Fitting a nanobody to a ribbon-helix-helix protein

A phenylalanine on a helix near the end of the chain is the landmark of this binding site, with an arginine right beside it. The target is a ribbon-helix-helix domain-containing protein from Rhodobacterales, and the binder is a 120-residue nanobody. All structures and effects on binding here are a prediction model's best guesses, not measurements.

Target sequence: MSRPVKRSLTLKGHRTSVSLEDDFWKAFRDIAAEKNLPINVLAAKIDAERDLDTGLASAIRLYVLHHFRNAS

Starting nanobody: EVQLVESGGRLVRTGGSLRLSCAASGLTPGLALYSWFRQAPGKEREVVADIMDIADVTWHADFVKGRFTISRDNAKNTVYLQMNSLKPEDTAVYYCARKDISSKSRRRHWGQGTQVTVSS

A model of the two together, with the target as the first chain:
């Protein structure tokens, strides 16, 4: 069904990648646009705030979950 | 039209286990968030756990961590709540809810609820 696809990000001048499903990637981009933030800025914020045992892709998925649970 | 039907609520003893089911129908395509909420007498409805309908992305409230597990079976369009180590304070009506994240309305749909009663 939906499978993760490698997505390129730049965090503080460092290139990295995350594997995210199309629907999660679209939702994440939509959240960034809604907040009027570049996607790399939002990703860097999530990266800085995530638990040390949580990978960036997982942290982004959780961010999407929390955003929509709390959205009105 | 989305419809959610909960089942599995019943009377159980402290320390017991129970699995709730939420059968969903009338679904639209797109990313959705399922949640279990509960409402005890005299209290406000509170979220217990969430699951996205793709990937294994879940969240559990601290008051149920280690005891309750949300899961899904997409082939059956069903979401589950496995409840272990039940306590009297878990007594509540449990509600299934679904939010279509891809829809502009983002309206949450609710089931009718299923009663869980935990006796000492």
């Amino acid at each position: 069904m939906s499978r993760p696809v490698k997505r390129s990000l730049t965090l503080k001048g460092h290139r990295t990648s995350v594997s995210l499903e199309d629907d999660f990637w679209k939702a994440f981009r939509d959240i960034a646009a809604e907040k009027n933030l570049p996607i790399n800025v939002l990703a860097a914020k999530i990266d800085a705030e995530r638990d040390l045992d949580t990978g960036l892709a997982s942290a982004i998925r959780l961010y999407v979950l929390h955003h929509f649970r709390n959205a009105s | 039209e989305v419809q959610l039907v909960e089942s599995g609520g019943r009377l159980v003893r402290t320390g017991g286990s129970l699995r709730l089911s939420c059968a969903a129908s009338g679904l639209t395509p797109g990313l959705a968030l399922y949640s279990w909420f509960r409402q005890a007498p005299g209290k406000e409805r509170e979220v217990v756990a969430d699951i996205m309908d793709i990937a294994d992305v879940t969240w559990h409230a601290d008051f149920v961590k280690g005891r309750f597990t949300i899961s899904r079976d997409n082939a059956k369009n069903t979401v589950y709540l496995q409840m272990n180590s039940l306590k009297p304070e878990d007594t509540a009506v449990y509600y299934c809810a679904r939010k279509d994240i891809s829809s502009k309305s983002r309206r949450r749909h609710w089931g009718q609820g299923t009663q869980v009663t935990v006796s000492s």

Numbering runs sequentially along each chain, not by an antibody scheme. At the start, the binder's CDR1 and CDR2 cover target D23, F24 and L65, its D50 forms a salt bridge with target R69, and its CDR3 rests on the landmark, target F68. Each round mutates the reference, meaning the best design so far.

Q: What is the predicted effect of W59Y in CDR2 and I101M in CDR3?

A: Unfavourable: modelled binding suffers, and the reference stays. Tyrosine meets target L65, H66 and R69 as tryptophan does, and methionine keeps isoleucine's contact with target F68. Binder R106 leaves that ring, but such similar contacts explain little.

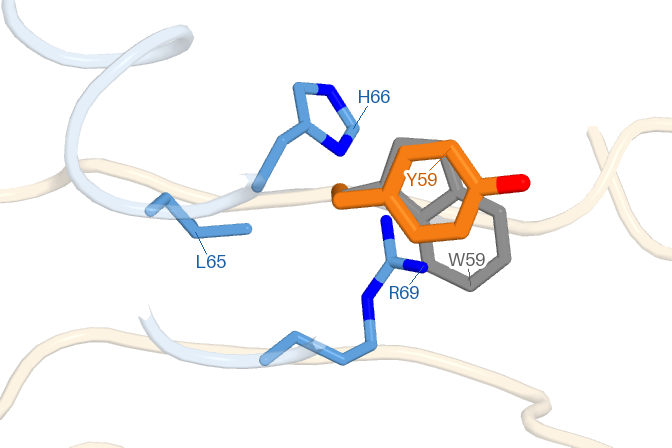
W59Y beside target L65, H66 and R69, with the old side chain gray, the new one orange and target residues blue. Only one of the repeated predictions is pictured each time, with dashes for its possible hydrogen bonds; the text goes by what most predictions agree on, which may be fewer bonds.

Q: Imagine the reference with only M52A and V57P, both in CDR2. How does its affinity compare?

A: Predicted affinity is higher, and this becomes the reference. Alanine keeps methionine's contacts with target F24 and L65. Proline holds valine's contacts with target F24, R61 and L65 but lets go of L62, while binder I54 reaches target S2. A trimmer, stiffer loop may fit better, though neither mutation is tested alone.

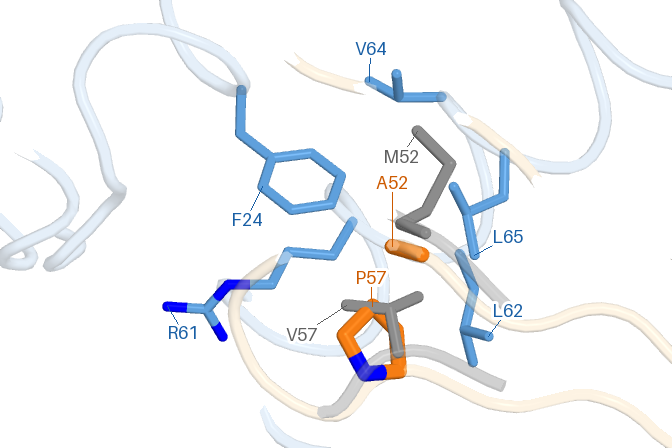
V57P and M52A beside target F24, R61, L62 and L65.

Q: Would I51N in CDR2 and S102F in CDR3 make binding worse or better?

A: Far worse, by prediction, so both are dropped. In the reference, I51 only grazes target L65 and S102 only grazes target D23. The variant has no reliable placement on the target, so contacts cannot explain the loss.

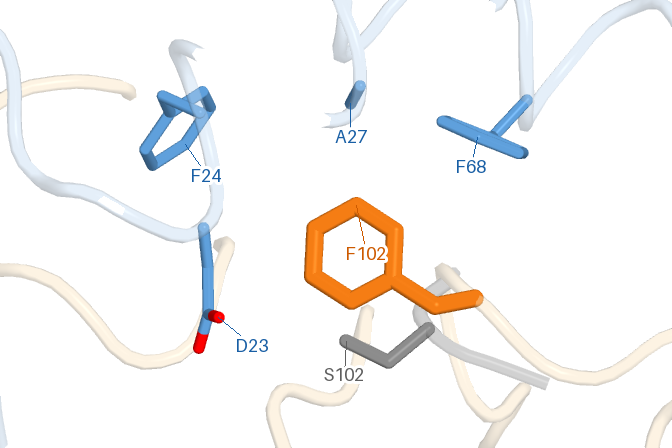
S102F with target D23, F24, A27 and F68.

Q: How do L31I in CDR1 and S102G in CDR3 affect binding?

A: Very unfavourably in the model, and neither is kept. Binder L31 lies against target D23 and F24, but the variant's position is uncertain. Isoleucine branches nearer the backbone and may fit poorly there, while glycine may loosen CDR3.

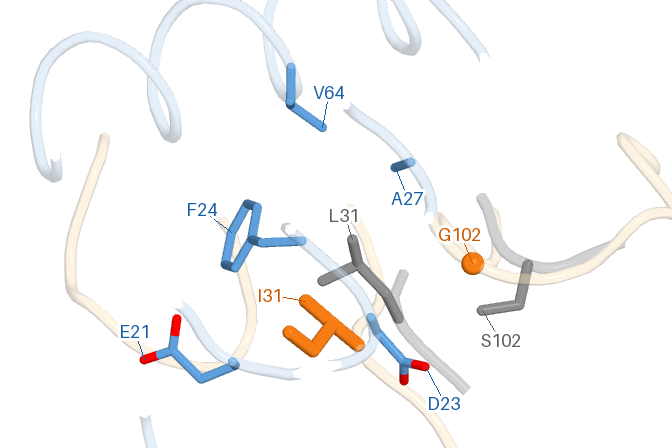
L31I and S102G with target E21, D23, F24 and A27.

Q: Suppose the binder carries L33M in CDR1 and P57Y in CDR2. Where does its affinity stand?

A: It is predicted to fall far below that of the reference, which stays. Binder L33 touches target L65 and R69, and binder P57 sits against target F24, R61 and L65. No trustworthy complex emerges with the replacements, perhaps because tyrosine is too bulky for the proline's place.

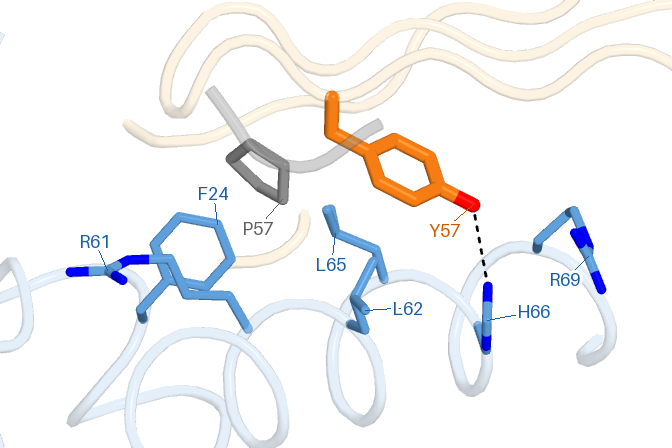
P57Y with target F24, R61, L62 and L65.

Q: Would I54Q in CDR2 and S102L in CDR3 hurt or help?

A: They help predicted binding, giving a new reference. Glutamine trades isoleucine's packing against target S2, E21 and F24 for hydrogen bonds to target S2 and D23, and also leans on the latter. Leucine spans target D23, K26 and A27, where serine hardly reaches, plausibly burying more of that helix. Binder L31 gains a backbone hydrogen bond to target D23, although binder A52 eases away from target F24.

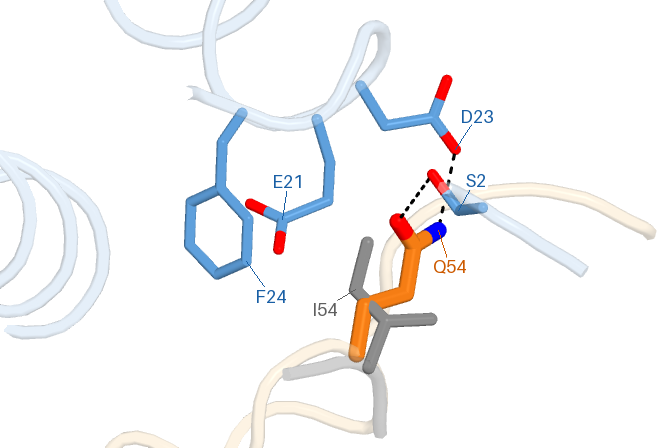
I54Q beside target S2, E21, D23 and F24.

Q: What effect do L31H in CDR1 and A55L in CDR2 have?

A: Computed binding suffers greatly, and the pair is discarded. The reference sets L31 against target D23 and F24, and A55 against target R61. The variant cannot be placed with confidence. A polar ring may be a poor substitute for leucine, or position 55 may lack room.

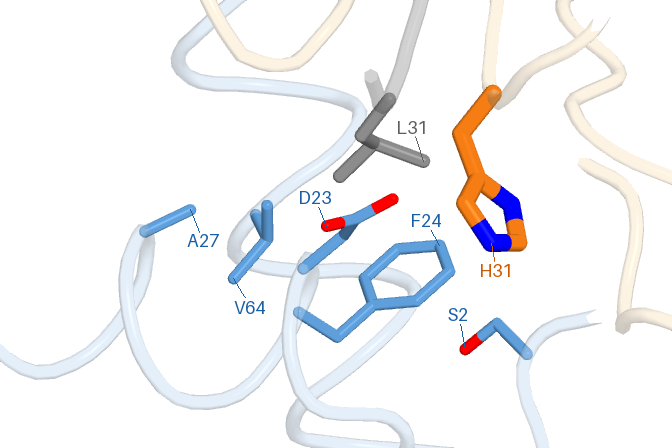
L31H with target S2, D23, F24 and A27.

Q: Picture A55L paired instead with T58S, also in CDR2. How does affinity compare?

A: It is expected to be much lower, so the reference holds. Leucine meets target E21 and F24 in place of alanine's partner, R61, and binder Q54 loses its hold on target D23. Position 58 makes little contact either way. Two setbacks with A55L cast suspicion on it without isolating it.

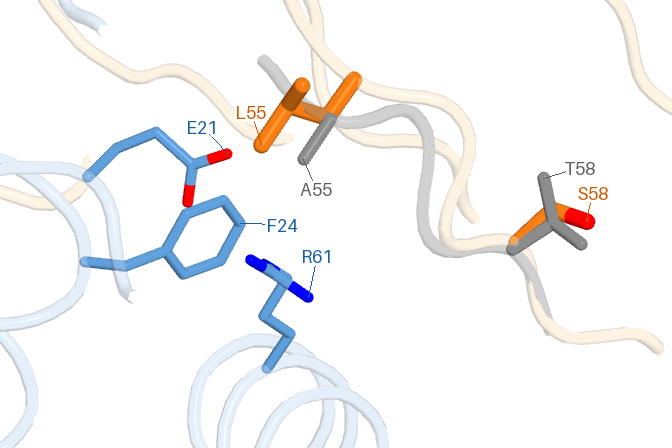
A55L and T58S with target E21, F24 and R61.

Q: Hypothetically, is binding worse or better with L33H in CDR1 and A52S in CDR2?

A: Much worse in the prediction, and both are set aside. Binder L33 rests on target L65 and R69, while binder A52 skims target F24 and L65. The new contacts are uncertain, but both mutations bring polar groups to a greasy patch, where shedding water is probably costly.

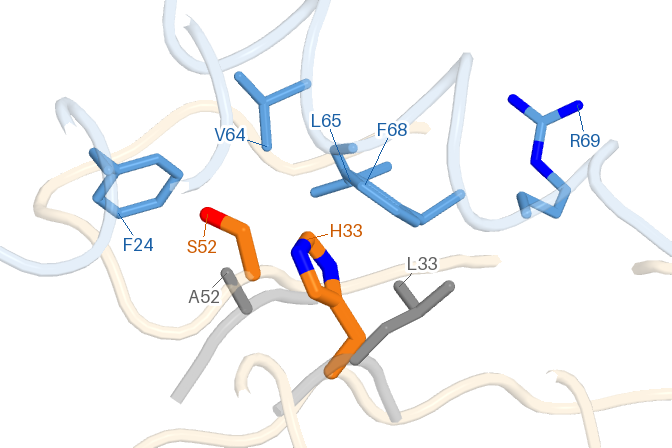
L33H and A52S, laid onto the earlier design's pose, with target F24, L65, F68 and R69.

Q: How would you characterise R106Y with R108D, both in CDR3?

A: As strongly unfavourable for predicted binding, so the arginines stay. In the reference, R106 forms a salt bridge with target E34 and lies on target F68, while R108 hydrogen-bonds to the backbone of target R69. The variant finds no dependable arrangement. Tyrosine lacks the charge for that bridge, and aspartate cannot replace arginine as a hydrogen-bond donor.

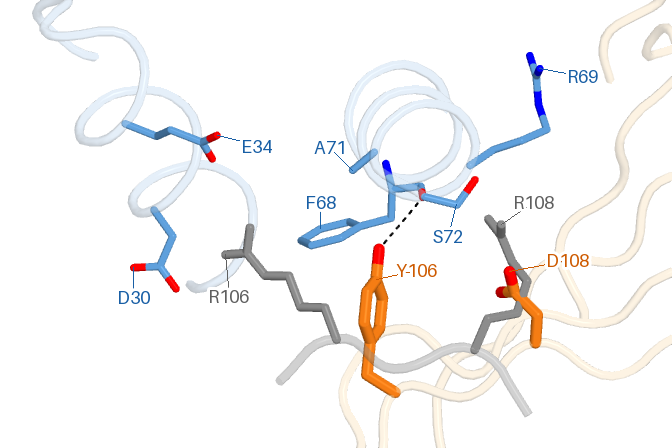
R106Y and R108D with target E34, F68 and R69.

Q: Imagine changing only D53N and Q54I in CDR2. What happens to affinity?

A: Modelled affinity rises, and both mutations join the reference. The restored isoleucine gives up glutamine's hydrogen bonds to lie against target S2, E21, D23 and F24, while binder D50 loses touch with target L65. Position 53 has no lasting contact before or after, though removing a negative charge near an acidic patch may help. The result suggests that the gain from I54Q with S102L owes more to the leucine.

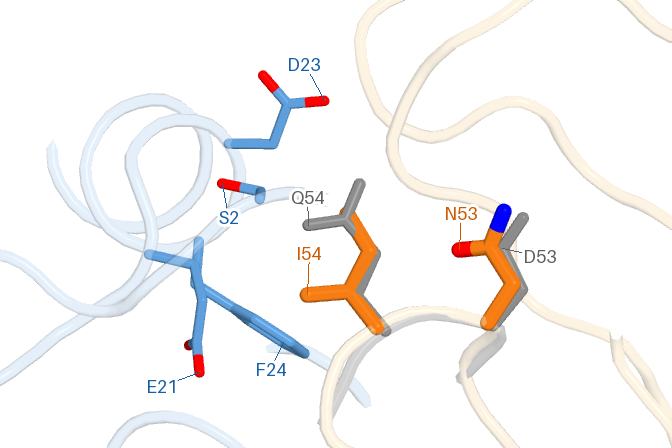
Q54I and D53N with target S2, E21, D23 and F24.

Q: Would K99Q and L102G in CDR3 weaken or strengthen binding?

A: They weaken it in the model and are not kept. Lysine hydrogen-bonds to the backbone of target F68 and A71, whereas glutamine keeps only the first bond. Glycine gives up all of leucine's packing against target D23, K26 and A27, and binder L31 loses its backbone bond to target D23. Either mutation could account for the decline.

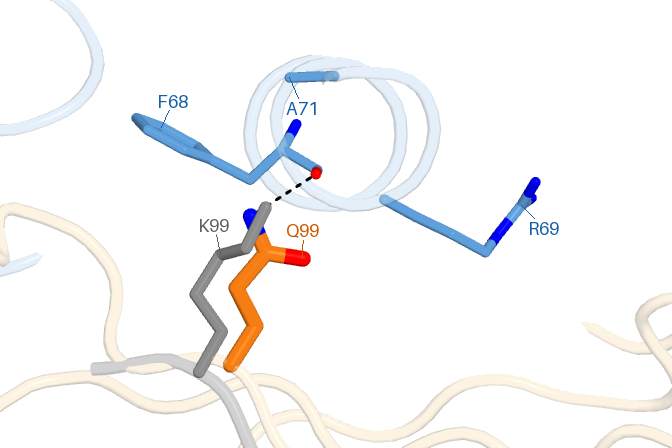
K99Q beside target F68, R69 and A71.

Q: What do A55P in CDR2 and I101E in CDR3 do to binding?

A: Predicted binding suffers badly, leaving the reference unchanged. Proline loses alanine's contact with target R61, and glutamate only brushes target F68, where isoleucine packs. The binder shifts, gaining target L62 and H66 while shedding contacts with target D23 and F24. A carboxylate is probably a poor partner for the F68 ring.

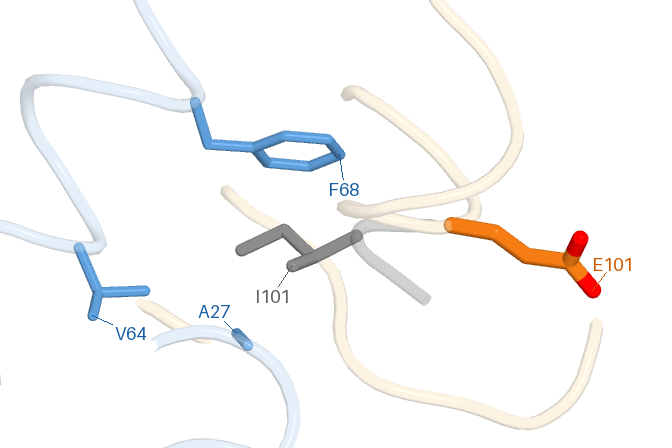
I101E with target A27, V64 and F68.

Q: Consider a version with A55D in CDR2 and K99Y in CDR3. How does its affinity compare?

A: Computed affinity is lower, and the reference stands. Aspartate loses alanine's contact with target R61, despite the opposite charges. Tyrosine touches target F68 and A71 but lacks lysine's hydrogen bonds to their backbone. Binder R106 also leaves target F68, and a new bond from binder R108 to that residue's backbone apparently does not compensate.

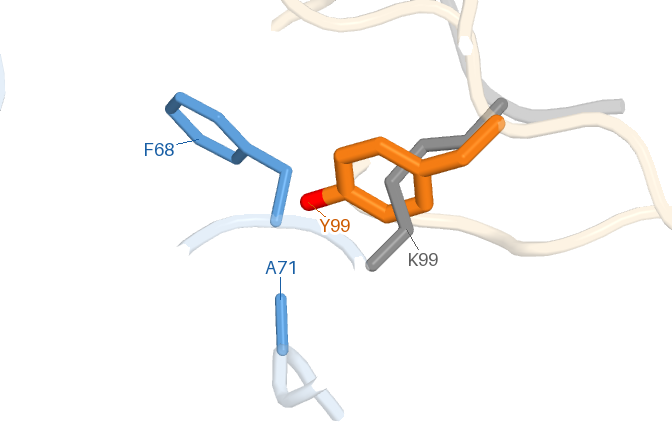
K99Y beside target F68 and A71.

Q: Is the binder worse or better with K99W and L102Y in CDR3?

A: Far worse by prediction, so neither carries forward. Tryptophan abandons lysine's backbone bonds and rests on target S72. Tyrosine keeps leucine's contacts with target K26 and A27 and adds hydrogen bonds to target D30 and the A27 backbone, but leaves D23. The salt bridge from binder R106 to target E34 also breaks, and the losses seem to outweigh the new bonds.

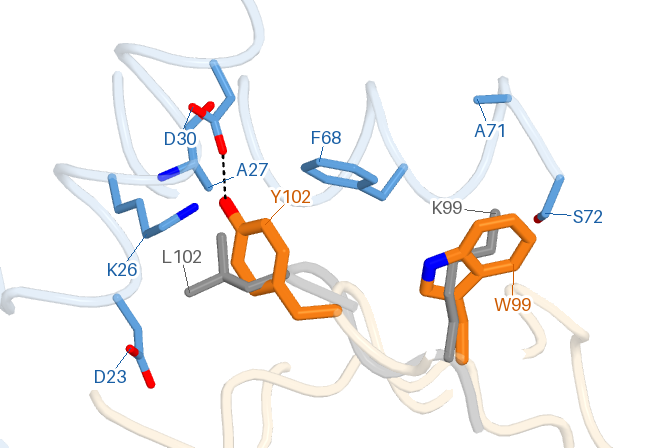
L102Y and K99W with target K26, A27, D30, F68 and S72.

Q: What is the effect of A55D with P57F, both in CDR2?

A: It is very unfavourable for modelled binding, and both are dropped. Phenylalanine sits on target L62 and L65, giving up proline's contacts with target F24 and R61, which aspartate scarcely reaches. Binder L33 comes away from target L65 and F68. As with P57Y, a large ring may unseat the loop.

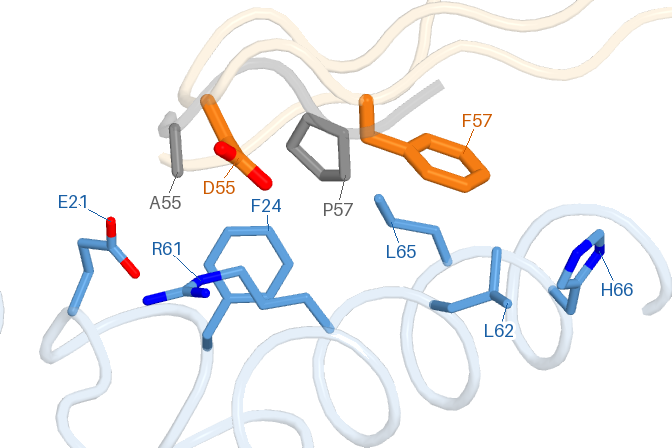
P57F and A55D with target F24, R61, L62 and L65.

Q: Suppose the only differences are D50Q and A52Y in CDR2. Where does affinity land?

A: Far below the reference in the prediction, so nothing changes. Glutamine bonds to the backbone of target R69 but forfeits aspartate's salt bridge. Tyrosine presses on target F24, V64 and L65, where alanine makes little contact, while binder I54 loses target E21 and D23. The extra contacts may come at the price of crowding and a lost charge pair.

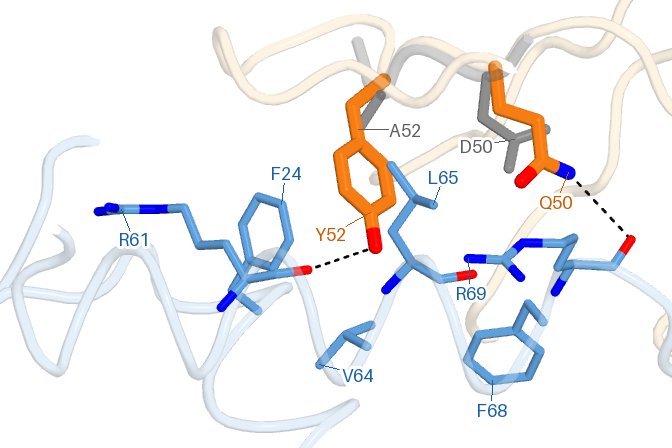
A52Y and D50Q with target F24, V64, L65 and R69.

Q: Would L102K and R106Y in CDR3 make binding worse or better?

A: Worse, as computed, and the reference remains. Lysine finds no stable partner where leucine covers target D23, K26 and A27. Tyrosine keeps arginine's contact with target F68 and adds A71 and S72, but loses the salt bridge to target E34. Either loss may matter.

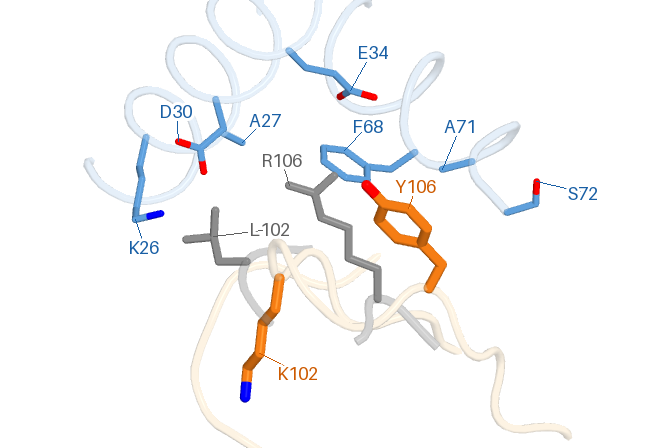
R106Y and L102K with target K26, A27, E34 and F68.

The best design overall comes from the D53N and Q54I round. It differs from the start by M52A, D53N, V57P and S102L, and is predicted to bind far better, with a confidently modelled interface.

Final nanobody: EVQLVESGGRLVRTGGSLRLSCAASGLTPGLALYSWFRQAPGKEREVVADIANIADPTWHADFVKGRFTISRDNAKNTVYLQMNSLKPEDTAVYYCARKDILSKSRRRHWGQGTQVTVSS

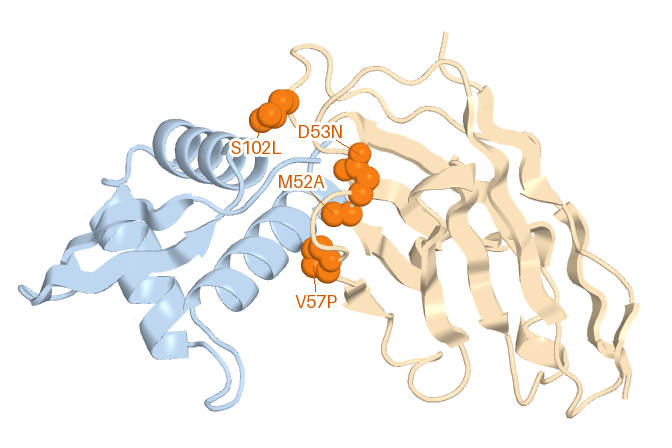
The final complex, with the target pale blue, the binder pale orange and side chains that differ from the start as orange spheres.

Because mutations come in pairs, the preferences of single positions are inferences. The predictions favour aliphatic side chains across the target's helices: binder L31 and I54 at target D23 and F24, binder L33 at target L65, binder I101 at target F68, and binder L102 along target D23, K26 and A27. They also favour a compact CDR2, with alanine at 52 and 55 and proline at 57.

Around that packing, the predictions favour charged anchors: binder D50 paired with target R69, binder R106 with target E34, and binder K99 and R108 bonded to the backbone near the target's end. They argue against bulky residues at binder positions 52, 55 and 57, against polar replacements at 31, 33 and 101, and against giving up an anchor merely to touch more of the target.